# Editing a nanobody against a DUF2187 domain-containing protein

The target was a DUF2187 domain-containing protein from Secundilactobacillus, possibly a single domain of it. Its site combined strands, loops and helices bearing nonpolar, polar and charged side chains.

Target sequence: MGEMSEIGAGRLVRCQHAQMRKSFIGRVHRVFGNRLVVEVMNFHFHDRRVVEQNQYKMVVEANDAKAMPIISCQQRKG

Starting nanobody: EVQLVESGGGLVQAGGSLRLSCVASGIDVGTAVLAWYRQPPGNERDWVATIIKGSTYYADSVKGRFTVSRDNAKNTLYLQMNSLEPEDTATYYCWDYLDEIWGQGTLVTVSS

Computed backbone of the complex, before any changes:
């Protein structure tokens, strides 16, 4: 499984979450099952209240997260 | 609303140095996830570097020669390019990953 096998601790992911109005960027802290605990790194200001209430940590379904390949260690083409 | 404006490109001899700037408005450069890309003539855009908070990441082809930094007071992202080679010739763009916004680009030409 390409996307799930590429998502591990320390990876940056573009995320969606039901409580958030906009997409956000998170860093994977922990992977368990098909869920990710992410640290919120960058978000739109409309979502500030939600992000602060969750102390900058969100649980995201793996299907709602995509690895940011431009930051992946696997960007070594050549 | 969100704008990125690159500058600092020009003609430079191989082995030379150049610093590019990306001035942002509508976002805070200090907290944004930002990247540099480049598009060589007749080719696709290639990833160059990314900055997130205090961490920086580089493509292998530029590692050790290029450095990303930022000046939060000027809301500006920089790309310091040293030991330039002809294959570094490209239009350089900054990219705001969250808002999916490109700048207009700045041309760098490296001559032998």

All structures and effects were computed, and none was confirmed experimentally. Numbering is sequential along each chain, and residues are the binder's unless marked as the target's. Each variant was compared with the parent, the best design up to that point. The starting design could not be placed reliably on the target.

## I52R+K53N+E100D

Introducing I52R+K53N+E100D impaired predicted binding. Neither the parent nor this variant, edited in CDR2 and CDR3, had a dependable pose, so contacts could not explain the decline.

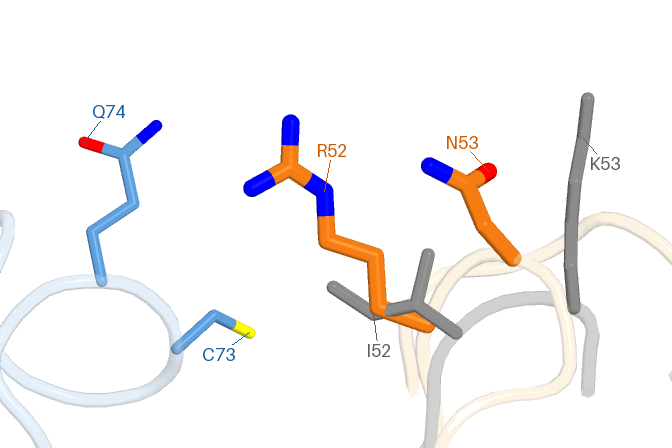
I52R and K53N near target C73 and Q74, with the old binder laid onto the new pose (old side chains gray, new orange, target residues blue). Throughout, dashed lines are the polar contacts of just the one model drawn; the text follows the consensus of the predictions, so the two can differ.

## K53I+Y97W

Given K53I+Y97W, expected binding was diminished. CDR2 lost a charge and CDR3 gained a larger ring, but placement remained uncertain and the cause unclear.

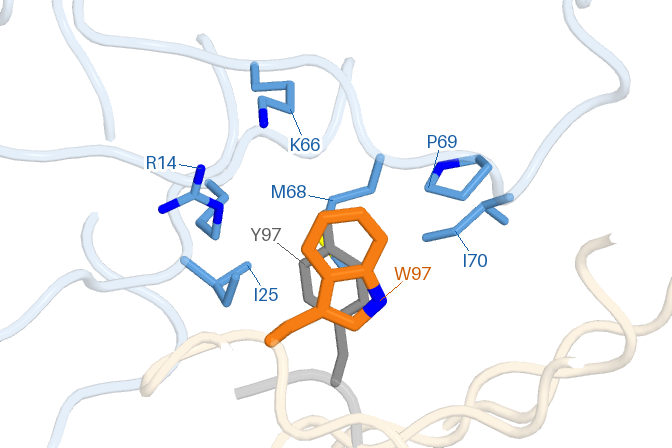
Y97W near target R14, I25 and M68.

## I52V

With I52V, predicted affinity rose, and the variant became the parent. A defined pose emerged, with V52 of CDR2 against target L12 and M41. Valine, one carbon smaller than isoleucine, may have fitted this nonpolar patch more easily.

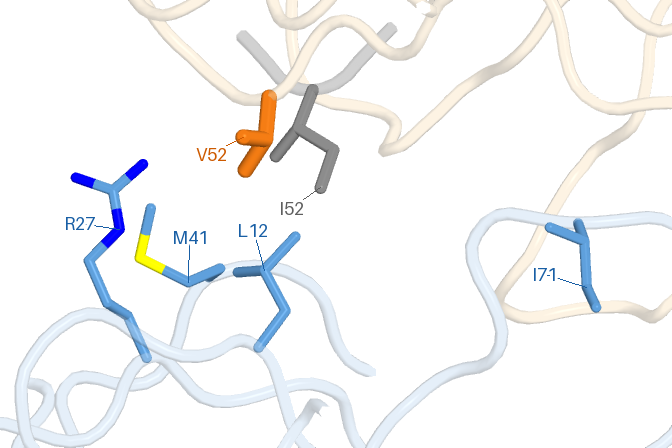
I52V near target L12, R27, M41 and I71.

## S55V+Y97K+L98F

For S55V+Y97K+L98F, computed affinity fell sharply, and the pose became unreliable. S55 in CDR2 had made no lasting contact. In CDR3, Y97 had lain against target M68 and hydrogen-bonded to the backbone at its contact with target R14, while L98 had nestled among target F24, I25, N42, F43 and H44. Disturbing this pair was the likelier cause.

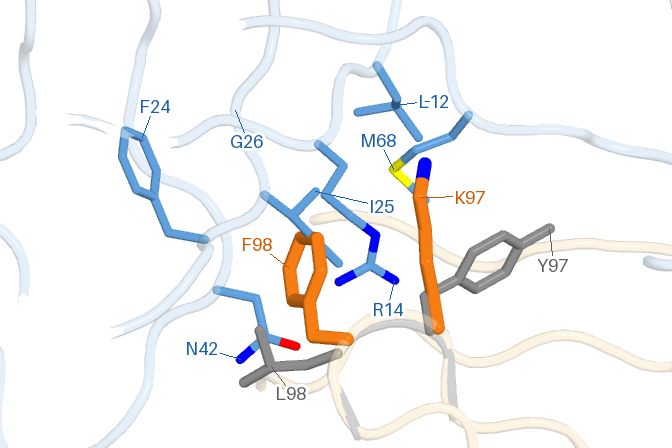
L98F and Y97K laid onto the parent's pose, near target R14, F24, I25 and M68.

## V33T+Y97D+L98F

By prediction, V33T+Y97D+L98F greatly impaired recognition, leaving no trustworthy pose. V33 in CDR1 had contacted target I25 and N42, with a backbone hydrogen bond to the latter. Positions 33 and 97 became more polar and 98 bulkier, but their effects could not be separated.

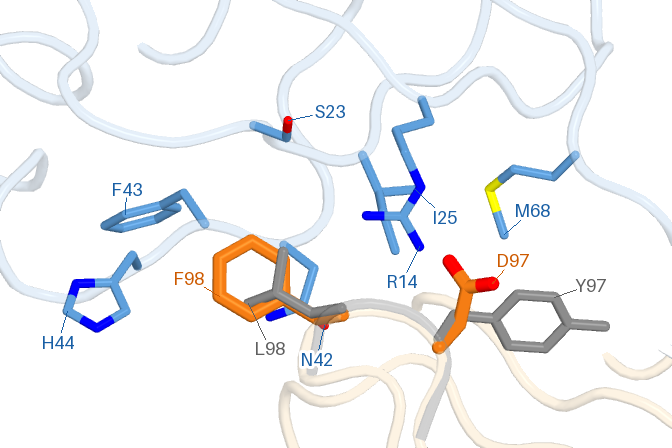
L98F and Y97D laid onto the parent's pose, near target R14, I25, N42 and M68.

## L98M

Introducing L98M weakened modelled binding and unsettled the pose. Methionine is also nonpolar, which suggested that the surface around target F24, I25 and F43 preferred leucine's compact, branched shape.

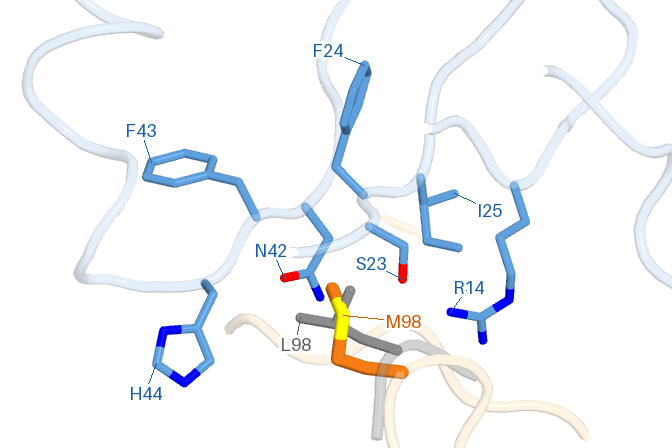
L98M near target F24, I25, N42 and F43.

## V33Y

Given V33Y, poorer binding was expected, and placement became uncertain. Tyrosine was probably too large for the space valine had occupied beside target I25 and N42.

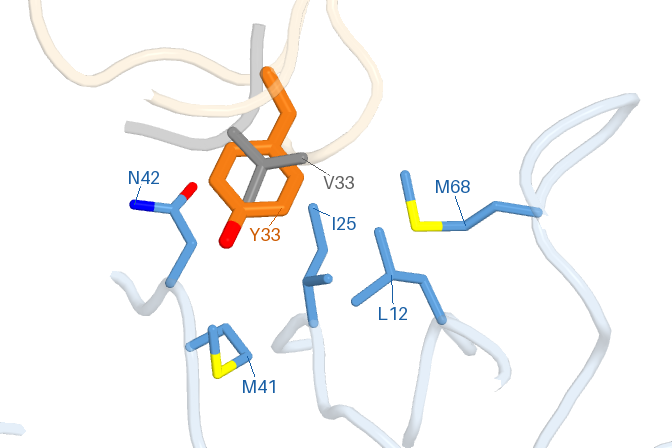
V33Y near target L12, I25 and N42.

## A32S+K53R

With A32S+K53R, predicted affinity held about steady, and the parent was retained. S32 in CDR1 only grazed target N42, as alanine had. R53 preserved lysine's salt bridge to target E39 and its contact with target M41. A new backbone hydrogen bond between T31 and target N42 brought no evident benefit.

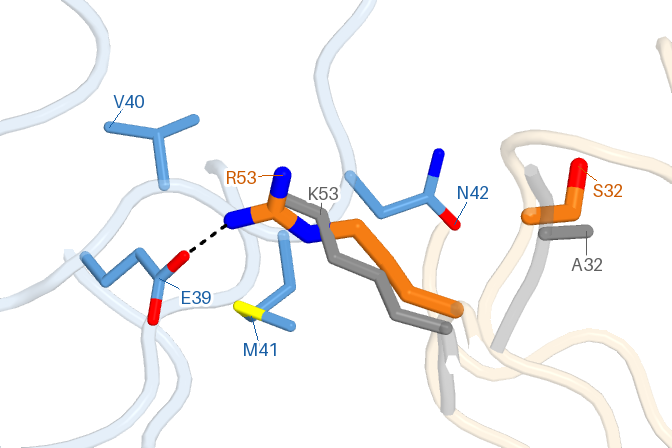
K53R and A32S near target E39, M41 and N42.

## V33L

For V33L, computed affinity fell, and the pose was no longer dependable. Even one extra carbon with different branching was disfavored, consistent with tight space near target I25 and N42.

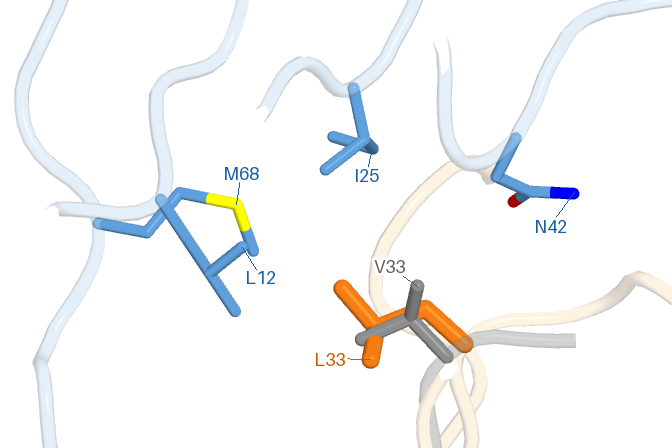
V33L near target L12, I25 and N42.

## Y97L

By prediction, Y97L severely impaired recognition, and no reliable pose remained. Nonpolar character alone was insufficient. Tyrosine's flat ring may have suited target M68 while positioning CDR3 beside target R14.

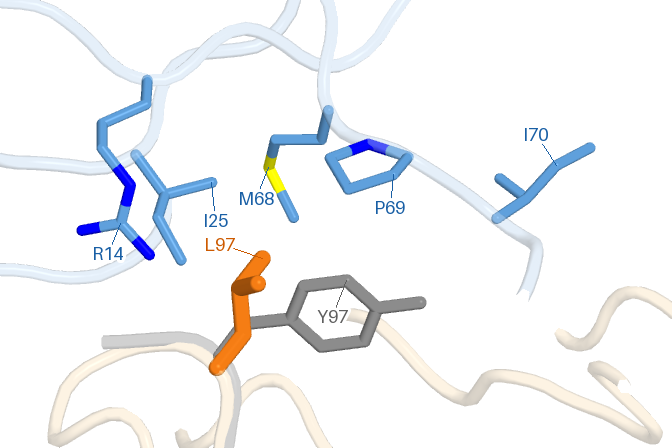
Y97L laid onto the parent's pose, near target R14, I25 and M68.

## D28Y

Introducing D28Y improved predicted binding, and the edit was carried forward. D28 in CDR1 had lacked a consistent partner, whereas tyrosine met target F45, plausibly extending the interface through aromatic contact.

The pose also shifted. T31 gained a hydrogen bond to the backbone of target M41, and A32 settled against target N42. V33 exchanged its packing with target I25 and N42 for target L12, and framework W47 left target I70.

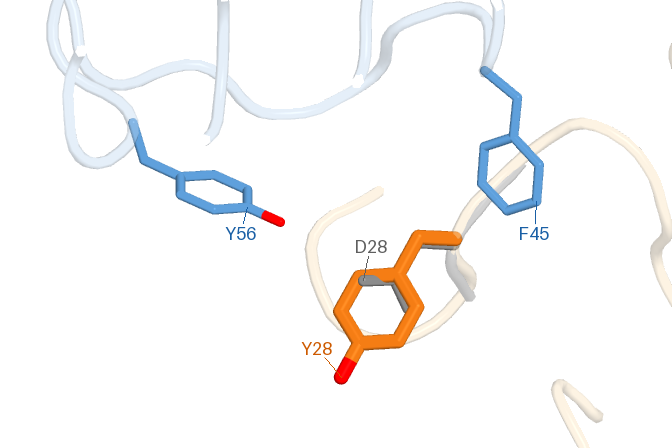
D28Y near target F45 and Y56, with the old binder laid onto the new pose.

## L98F

Given L98F alone, expected binding was greatly diminished, and the pose became doubtful. Leucine had still contacted target F24, I25, N42, F43 and H44, and had formed a backbone hydrogen bond with target R14. The rigid ring probably did not fit, which could also have contributed to both earlier losses involving L98F.

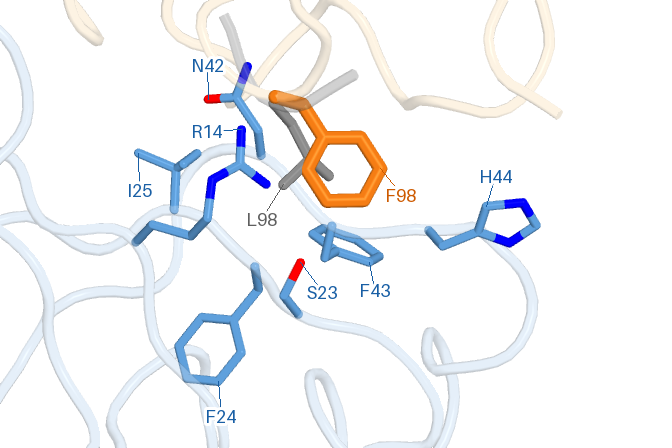
L98F near target R14, F24, I25 and F43.

## T50Q

With T50Q, modelled affinity was roughly unchanged, and the edit was not kept. T50 in CDR2 had brushed target I71 and Q74. Glutamine rested more fully against target I71, but the closer contact gave no clear advantage.

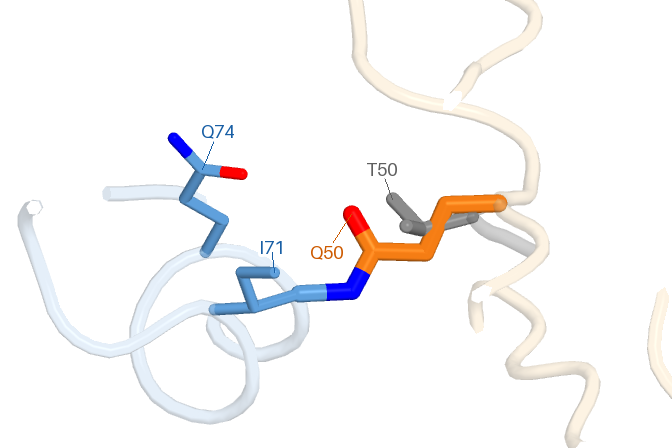
T50Q near target I71 and Q74.

## T31N+K53G

For T31N+K53G, computed affinity rose, making this variant the parent. T31 in CDR1 had contacted target M41 and Y56 and bonded to the former's backbone. N31 stayed against target M41 and hydrogen-bonded to target E39 and the backbone of target V40.

G53 gave up the salt bridge to target E39 and most contact with target M41, while framework Y37 reached target Q75. Asparagine's amide may have replaced lysine as the acid's partner, although neither edit was tested alone.

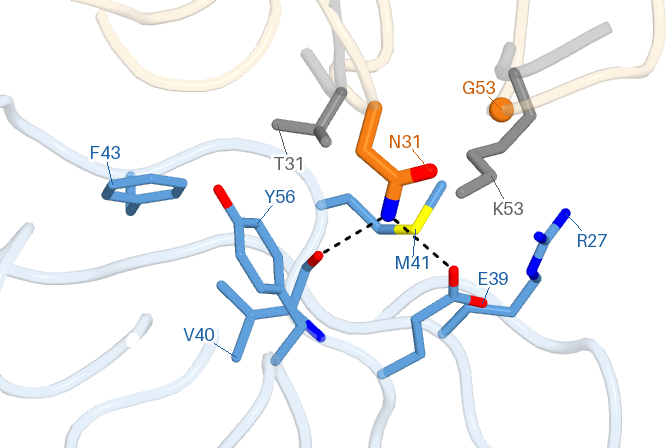
T31N and K53G near target E39, V40, M41 and Y56.

## Y57M

By prediction, Y57M strongly impaired recognition. The local change in CDR2 was small, from faint contact with target I71 to faint contact with target I70. Elsewhere, V33 regained target I25, but G26 lost its backbone hydrogen bond with target F45, and Y28 lost its contact with target F43 and its hydrogen bond to target R48. These CDR1 losses may have caused the drop, though their link to methionine was unclear.

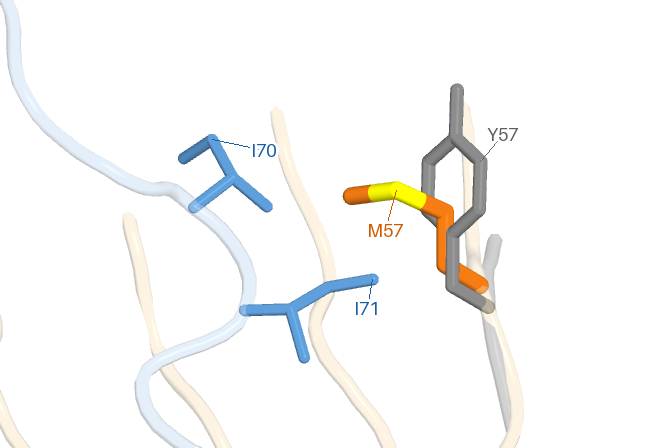
Y57M near target I70 and I71.

## G54S

Introducing G54S had little effect on predicted binding, and the parent stood. Neither residue at this CDR2 position engaged the target consistently. Y37 lost its contact with target Q75 at no apparent cost.

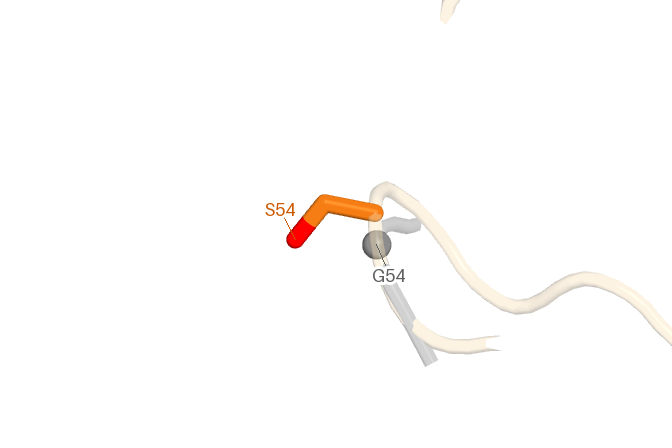
G54S, with no target residue close enough to be drawn.

## S55R+Y57E+D99S

Given S55R+Y57E+D99S, expected binding improved, and all three edits were kept. Position 55 remained free of the target, and E57 lost tyrosine's marginal contact with target I71. In CDR3, S99 gave up aspartate's hydrogen bond and packing with target H44. Contacts did not explain the gain, and no single edit could be credited. Tyrosine at 57 was evidently dispensable in this combination.

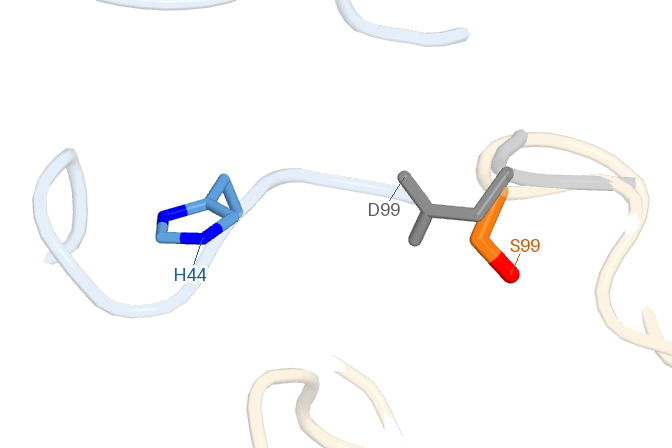
D99S near target H44.

## The final design

The best design carried D28Y+T31N+I52V+K53G+S55R+Y57E+D99S. Its predicted binding far exceeded that of the start, with moderate confidence in the interface.

Final sequence: EVQLVESGGGLVQAGGSLRLSCVASGIYVGNAVLAWYRQPPGNERDWVATIVGGRTEYADSVKGRFTVSRDNAKNTLYLQMNSLEPEDTATYYCWDYLSEIWGQGTLVTVSS

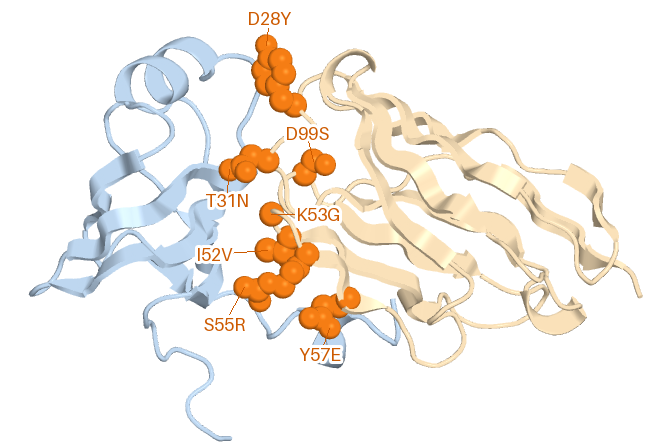
The final complex, with the target pale blue, the binder pale orange and side chains that differ from the start as orange spheres.

## What the predictions favor

In CDR3, the predictions favored tyrosine at 97, against target M68 and I71, and leucine at 98, against target F24, I25, N42 and F43. Both made backbone hydrogen bonds with target R14, which also formed a salt bridge with E100. D96 hydrogen-bonded to target N42.

In CDR1, they favored an aromatic residue at 28, where tyrosine met target F43, F45 and R48, next to the backbone bond from G26 to target F45. A small valine suited 33, beside target L12 and M41. Asparagine at 31, introduced with glycine at 53, supplied hydrogen bonds to target E39 and V40.

In CDR2, valine was preferred to isoleucine at 52. T50 contacted target I71, while framework Y37 and W47 engaged target Q75.

The predictions argued against larger residues at 33, leucine at 97, methionine or phenylalanine at 98, and methionine at 57. Extra contacts alone were not reliably rewarded, and side-chain size and shape appeared to matter most at the nonpolar core.